Biochemist: The target is a bacterial prohead serine protease domain-containing protein, or one domain of it: MAGKNGDALGTVWGWASTEALDSQGDIISTGAVKEALGAYSRWRNVREMHEPRAIGVASHLSLMPKGLLVGADIYDKKCWDKIKRGIYKGFSVGGVVTSKRPRNFEGKTVDVITGMTIAEISVVDQPANPEAGFILVCERKE

The starting minibinder has 72 residues: MKIEKIKKKIKKQLKKAYKNDPEKLKLLIEIIDIQLKEIFEKGFDLYVKGYYISDLSINKNGTLKLTLEKKK

Folding the sequences together gives this model.
Amino acid sequence: MAGKNGDALGTVWGWASTEALDSQGDIISTGAVKEALGAYSRWRNVREMHEPRAIGVASHLSLMPKGLLVGADIYDKKCWDKIKRGIYKGFSVGGVVTSKRPRNFEGKTVDVITGMTIAEISVVDQPANPEAGFILVCERKE
Amino acid sequence: MKIEKIKKKIKKQLKKAYKNDPEKLKLLIEIIDIQLKEIFEKGFDLYVKGYYISDLSINKNGTLKLTLEKKK
Repeated sequence: MAGKNGDALGTVWGWASTEALDSQGDIISTGAVKEALGAYSRWRNVREMHEPRAIGVASHLSLMPKGLLVGADIYDKKCWDKIKRGIYKGFSVGGVVTSKRPRNFEGKTVDVITGMTIAEISVVDQPANPEAGFILVCERKE
Repeated sequence: MKIEKIKKKIKKQLKKAYKNDPEKLKLLIEIIDIQLKEIFEKGFDLYVKGYYISDLSINKNGTLKLTLEKKK
């Protein structure tokens, strides 16, 4: 009856998080992501622009040395269209910071997030993390 | 077309397109392997012959676009 295969418009791939300095002056440590990932992987909810509306599922999650690689199946037609048109450009992690500490990095004070929750992963128009741009957009046409 | 033939064709084009970026090439090959495996495992009711590559291109942001289209 209801199946996932063939219902998704496609899958978009990229880094949801790496240890790059983001535009808010934060670095999300891989350790914080590792501890948060278990809870997130039960839900795998994907939103757009951090709005409280799921538009896809994180069908693939892999914590690699560089960061959290995600493959997100997209079911919402309008969201998928924005991804294809390049209006949405990458991923962003949403959640609650539970611990952080300041660090001097290249002459600037940055916050290293050492603990967090992951409430959702979003597709967004401007990822805060410069490495979180989409790597592959795979469309499935029937 | 068998999945291995599709993989080989994609990998050949990726090696040409990303010859100057071996780290990205390695990651894309890994992602392509995962993506094709997922497609065939989750919804393959008519083996490989149901899909062909209708687009493989790189957009201006450096993102690889792959379109898999199902034959009738």

Where do they meet?

Structural biologist: The binder's second strand pairs with target residues I135 to K141 through backbone hydrogen bonds. Its second helix covers a largely hydrophobic patch including target W13, W15, L69 and L136. All structures and outcomes here are computed, not measured.

Biochemist: Each step modifies the current lead, the best design so far. Is L64D with L68H predicted to be an improvement?

Structural biologist: No, a step backward. Both leucines belong to the pairing strand, with L64 against target L136 and L68 against target C138. The variant cannot be placed reliably, but polar replacements probably suit these hydrophobic partners poorly.

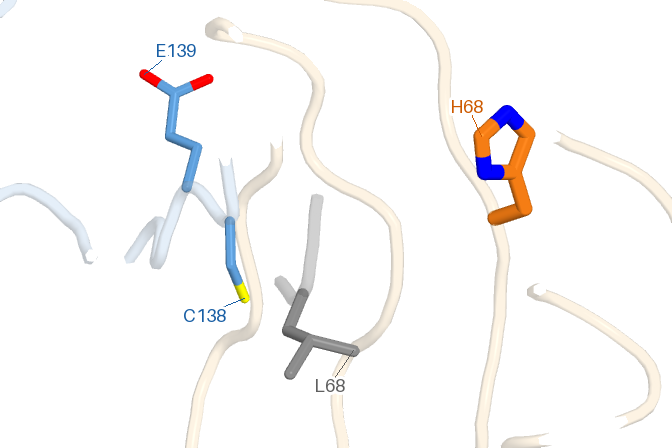
Binder L68H overlaid on the earlier pose near target C138 and E139, with the old side chain gray, the new one orange and target residues blue. These views use one predicted model apiece and draw its polar contacts as dashes; the discussion ignores those that don't recur across predictions.

Biochemist: How do N61D and K65A affect the favourability of binding?

Structural biologist: It is predicted to fall. Loop residue N61 loses its faint contact with target K89, while strand position 65 grazes target V137 either way. Such marginal contacts hardly explain the loss.

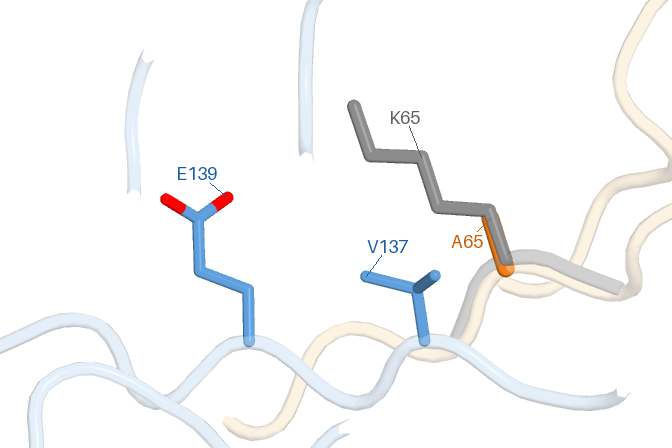
Binder K65A near target V137 and E139.

Biochemist: Does I34Q with L66H outperform the current lead?

Structural biologist: It is predicted to underperform badly. Helix residue I34 lies against target W13 and H60, and strand residue L66 against target C138. No dependable pose emerges for the variant, plausibly because both parts of the interface lose hydrophobic packing.

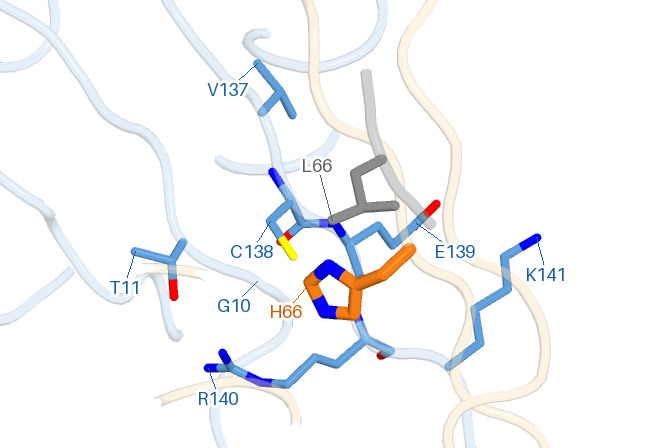
Binder L66H overlaid on the earlier pose near target T11, V137, C138 and E139.

Biochemist: Do L27M and T67I improve binding?

Structural biologist: No, modelled binding worsens. On the strand, I67 keeps target K141 and adds target E139, but on the helix, M27 gives up target W15 and M64. That loss may outweigh the gain.

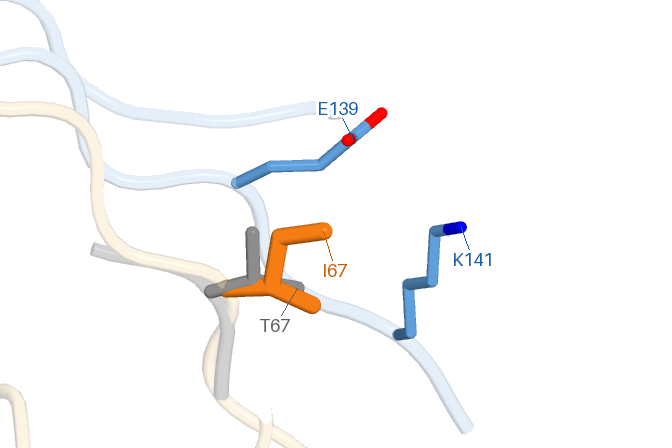
Binder T67I beside target E139 and K141.

Biochemist: Does I39D with L64I gain or lose affinity?

Structural biologist: Neither; predicted affinity is about the same, so the starting design stays. Helix position 39 goes from brushing target C138 and R140 to a salt bridge with that arginine. I64 preserves the strand pairing and contact with target L136. A new charge pair need not bring a net benefit.

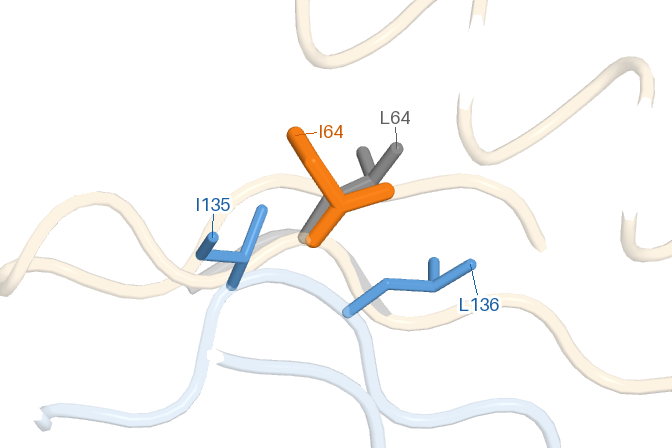
Binder L64I beside target I135 and L136.

Biochemist: Would E38A with K65A be an improvement?

Structural biologist: No, a predicted setback. A38 removes a negative helix charge near target D73, which should ease repulsion, and A65 still skims target V137. The contacts leave this unexplained, though both steps containing K65A fare worse.

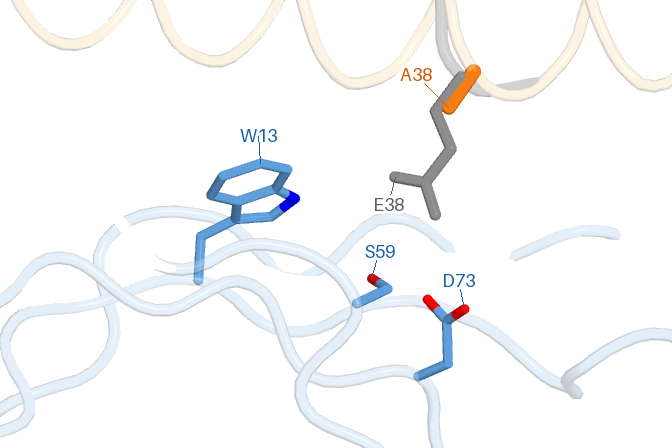
Binder E38A near target W13, S59 and D73.

Biochemist: How does binding respond to L27A with L64Y?

Structural biologist: Its computed favourability goes down. A27 loses target W15 and M64, much as methionine does there. Y64 retains the strand pairing and contact with target L136, so the missing helix contacts may be responsible, though tyrosine's bulk could contribute.

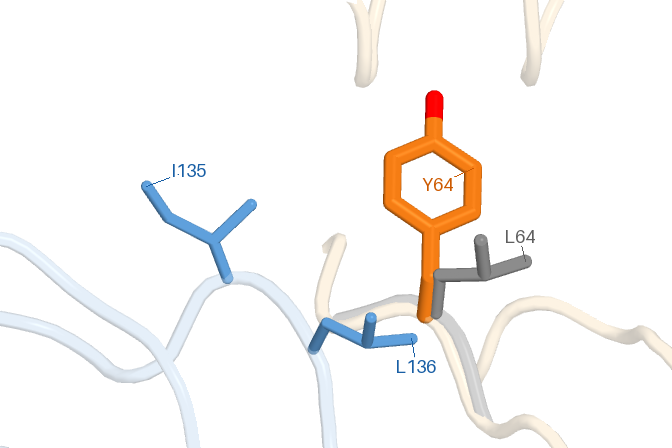
Binder L64Y beside target I135 and L136.

Biochemist: Does I31K with K65R outperform the current lead?

Structural biologist: It is predicted to, and both swaps are carried forward. Helix position 31 lets go of target W13, L69 and L136. Where K65 only brushes target V137, R65, rich in hydrogen-bond donors, bonds to the backbone of target I83 and K84 and rests against the latter. Binder Y47 also gains target T11 and C138. The helices seem to settle differently, and neither swap can take sole credit.

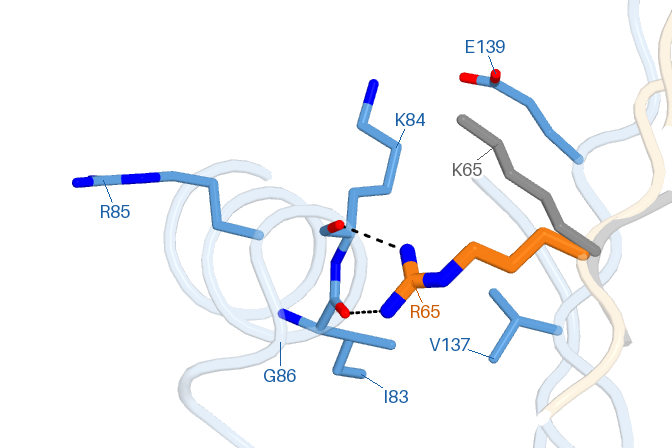
Binder K65R near target I83, K84 and V137.

Biochemist: Do F44A and L64H improve binding?

Structural biologist: No, predicted binding is far worse. In the current lead, F44 on the third helix covers target W13, L136 and C138, while L64 also meets target L136. The variant has no trustworthy placement, perhaps because two hydrophobic partners of that leucine disappear together.

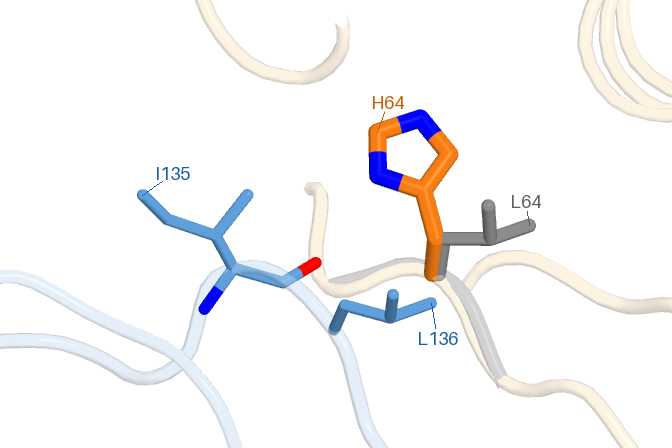
Binder L64H near target I135 and L136.

Biochemist: Is affinity gained or lost with L66I and L68A?

Structural biologist: Lost, by prediction. Both positions keep their backbone hydrogen bonds, and I66 still meets target L136 and C138. However, the short A68 no longer reaches target R140, F44 loses target W13, and Y47 loses its hydrogen bond to target T11. Intact strand pairing apparently cannot replace side-chain fit.

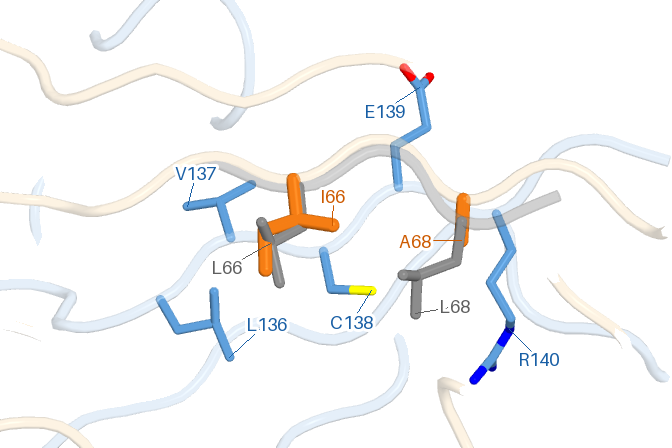
Binder L66I and L68A along target L136 to R140.

Biochemist: Is F44I with L66A an improvement on the current lead?

Structural biologist: No, it is modelled as a step backward. I44 keeps target W13 but loses L136 and C138. A66 loses those same two target residues, retaining only its backbone bonds. The smaller side chains probably leave this hydrophobic surface underfilled.

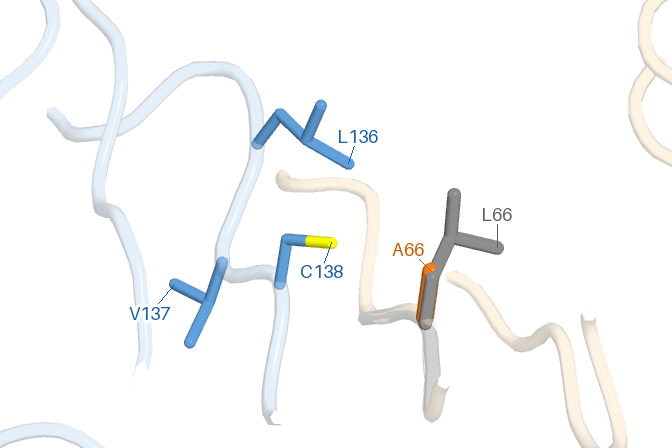
Binder L66A beside target L136, V137 and C138.

Biochemist: What do K42L and L46K do to the favourability of binding?

Structural biologist: It is predicted to rise, and both swaps join the current lead. On the second helix, K42 touches target S62, M64 and L69, whereas L42 nestles among target W13, H60, L61, S62, L69 and V70. Leucine plausibly suits this patch because it has no charge to bury. Position 46, on the third helix, makes no lasting contact either way, but an indirect contribution remains possible.

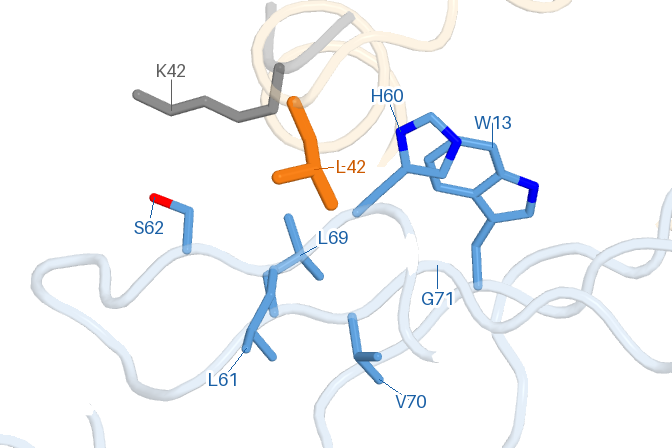
Binder K42L among target W13, H60, L61, S62, L69 and V70.

Biochemist: Is it correct that Y47L with Y51M outperforms the current lead?

Structural biologist: No, it is expected to underperform. Y47, on the third helix, hydrogen-bonds to target T11 and lies against target T11, W13, C138 and R140; L47 retains only the contacts with R140. On the first strand, Y51 leans on that arginine, which M51 merely brushes. The lost rings and hydroxyl bond are likely costs.

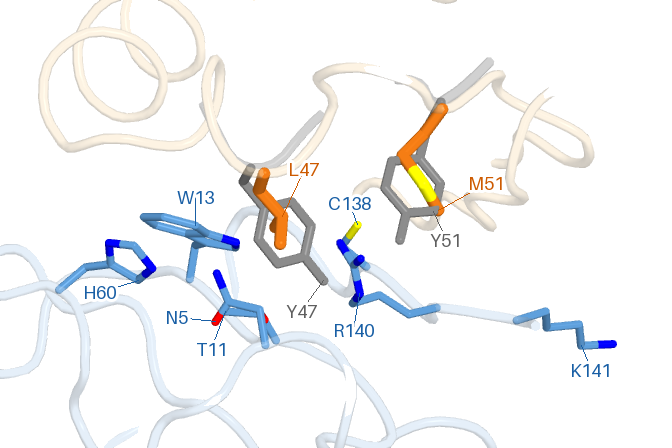
Binder Y47L and Y51M near target T11, W13, C138 and R140.

Biochemist: Do L64E and L68S improve binding?

Structural biologist: No, computed binding becomes much worse, with no reliable pose. L64 covers target L136, and L68 rests against target R140. A charge beside the former and a small polar group beside the latter probably deprive the strand of its supporting packing.

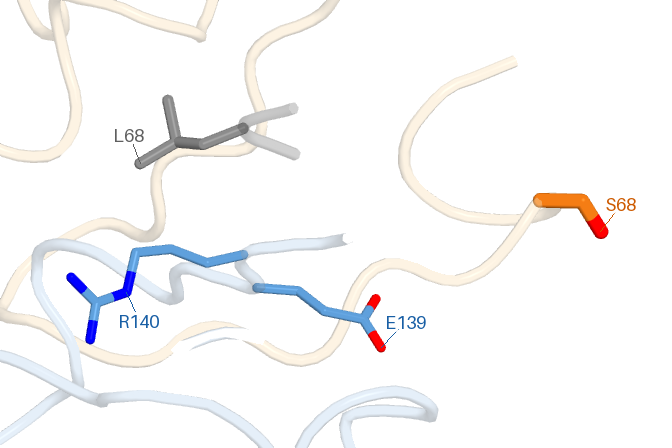
Binder L68S overlaid on the earlier pose near target E139 and R140.

Biochemist: Does L42K with L68M gain or lose affinity?

Structural biologist: It loses a great deal of predicted affinity. K42 abandons the patch around target W13 and L69 and touches only target M64, while binder F44 and Y47 also lose target W13. M68 keeps its backbone bonds but loses target R140. This supports leucine at 42, although both swaps may contribute.

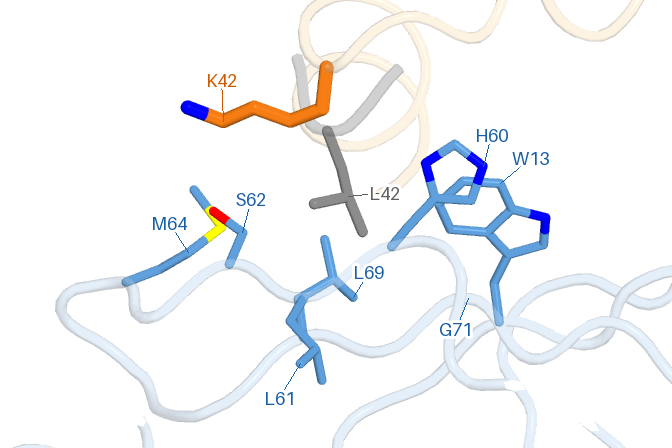
Binder L42K near target W13, H60, M64 and L69.

Biochemist: Would E38M with L66K be an improvement?

Structural biologist: No, a large predicted setback. Helix position 38 meets target W15 either way. K66 keeps the strand pairing and target C138 but loses target L136, and binder I39 and L42 both lose target W13. A charge in this hydrophobic region may unsettle the neighbouring helix.

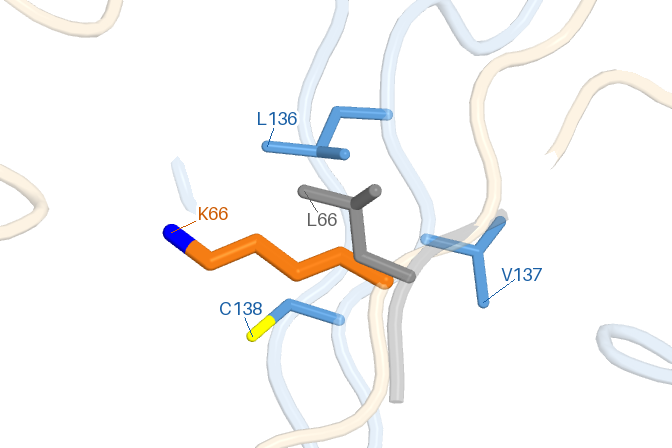
Binder L66K beside target L136, V137 and C138.

Biochemist: How is binding affected by L66Y with L68K?

Structural biologist: Its predicted favourability drops sharply. The two leucines cover target L136, C138 and R140, and the variant cannot be positioned with confidence. Tyrosine may be too bulky at 66, and lysine at 68 may repel the target arginine.

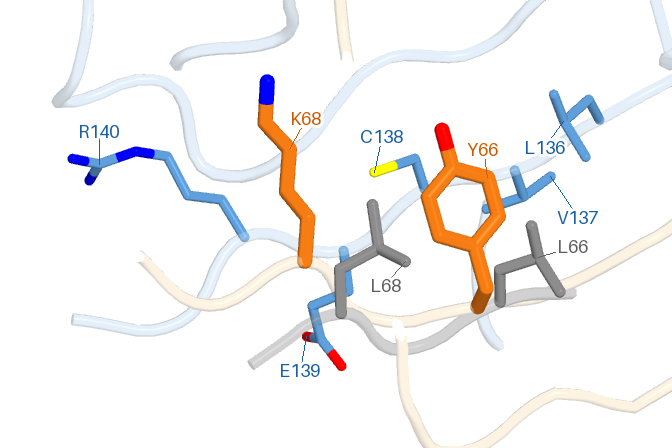
Binder L66Y and L68K along target L136 to R140.

Biochemist: Does L28V with E69K outperform the current lead?

Structural biologist: Yes, according to the prediction, and both swaps are kept. Helix position 28 has no lasting target contact before or after. Strand position 69 grazes target K141 and, as lysine, also target E142, whose negative charge may suit it. Binder L36 gains target L136 as L66 loses it. These small shifts do not clearly explain the gain.

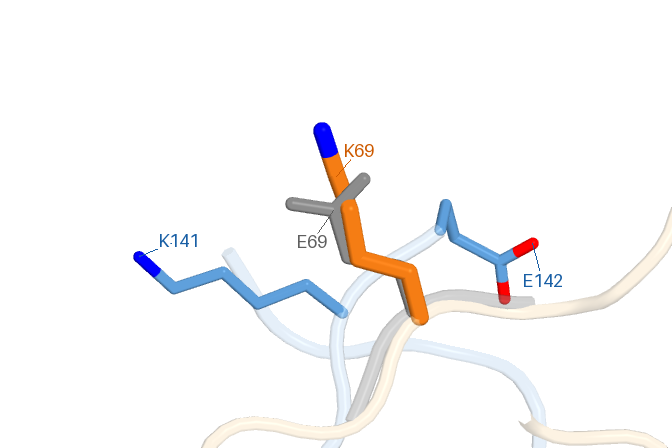
Binder E69K near target K141 and E142.

Biochemist: Which design comes out best overall?

Structural biologist: The one carrying L28V, I31K, K42L, L46K, K65R and E69K. It has a confidently modelled interface and is predicted to bind far better than the start: MKIEKIKKKIKKQLKKAYKNDPEKLKLVIEKIDIQLKEIFELGFDKYVKGYYISDLSINKNGTLRLTLKKKK

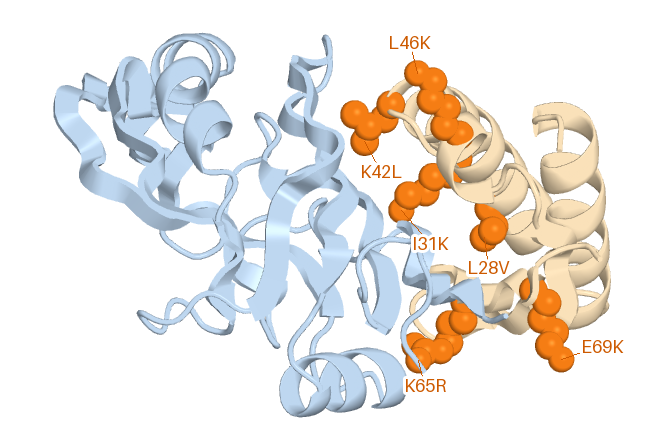
The final complex, with the target pale blue, the binder pale orange and side chains that differ from the start as orange spheres.

Biochemist: What does this target want from a binder?

Structural biologist: The predictions favour a strand paired with target I135 to K141 through binder positions 64, 66, 68 and 70. Leucine suits the first three, with isoleucine apparently tolerated at 64, and arginine at 65 can reach the backbone of target I83 and K84.

They also favour hydrophobic helix residues over target W13, L69 and L136, supplied by I39, L42 and F44. Tyrosine at 47 offers both a ring and a hydrogen bond to target T11, while Y51 rests against target R140.

Since the swaps come in pairs, individual preferences are inferences. Still, the predictions argue against charged or polar residues at 64, 66 and 68, lysine at 42, smaller side chains at 44, 66 and 68, and giving up the tyrosines at 47 and 51.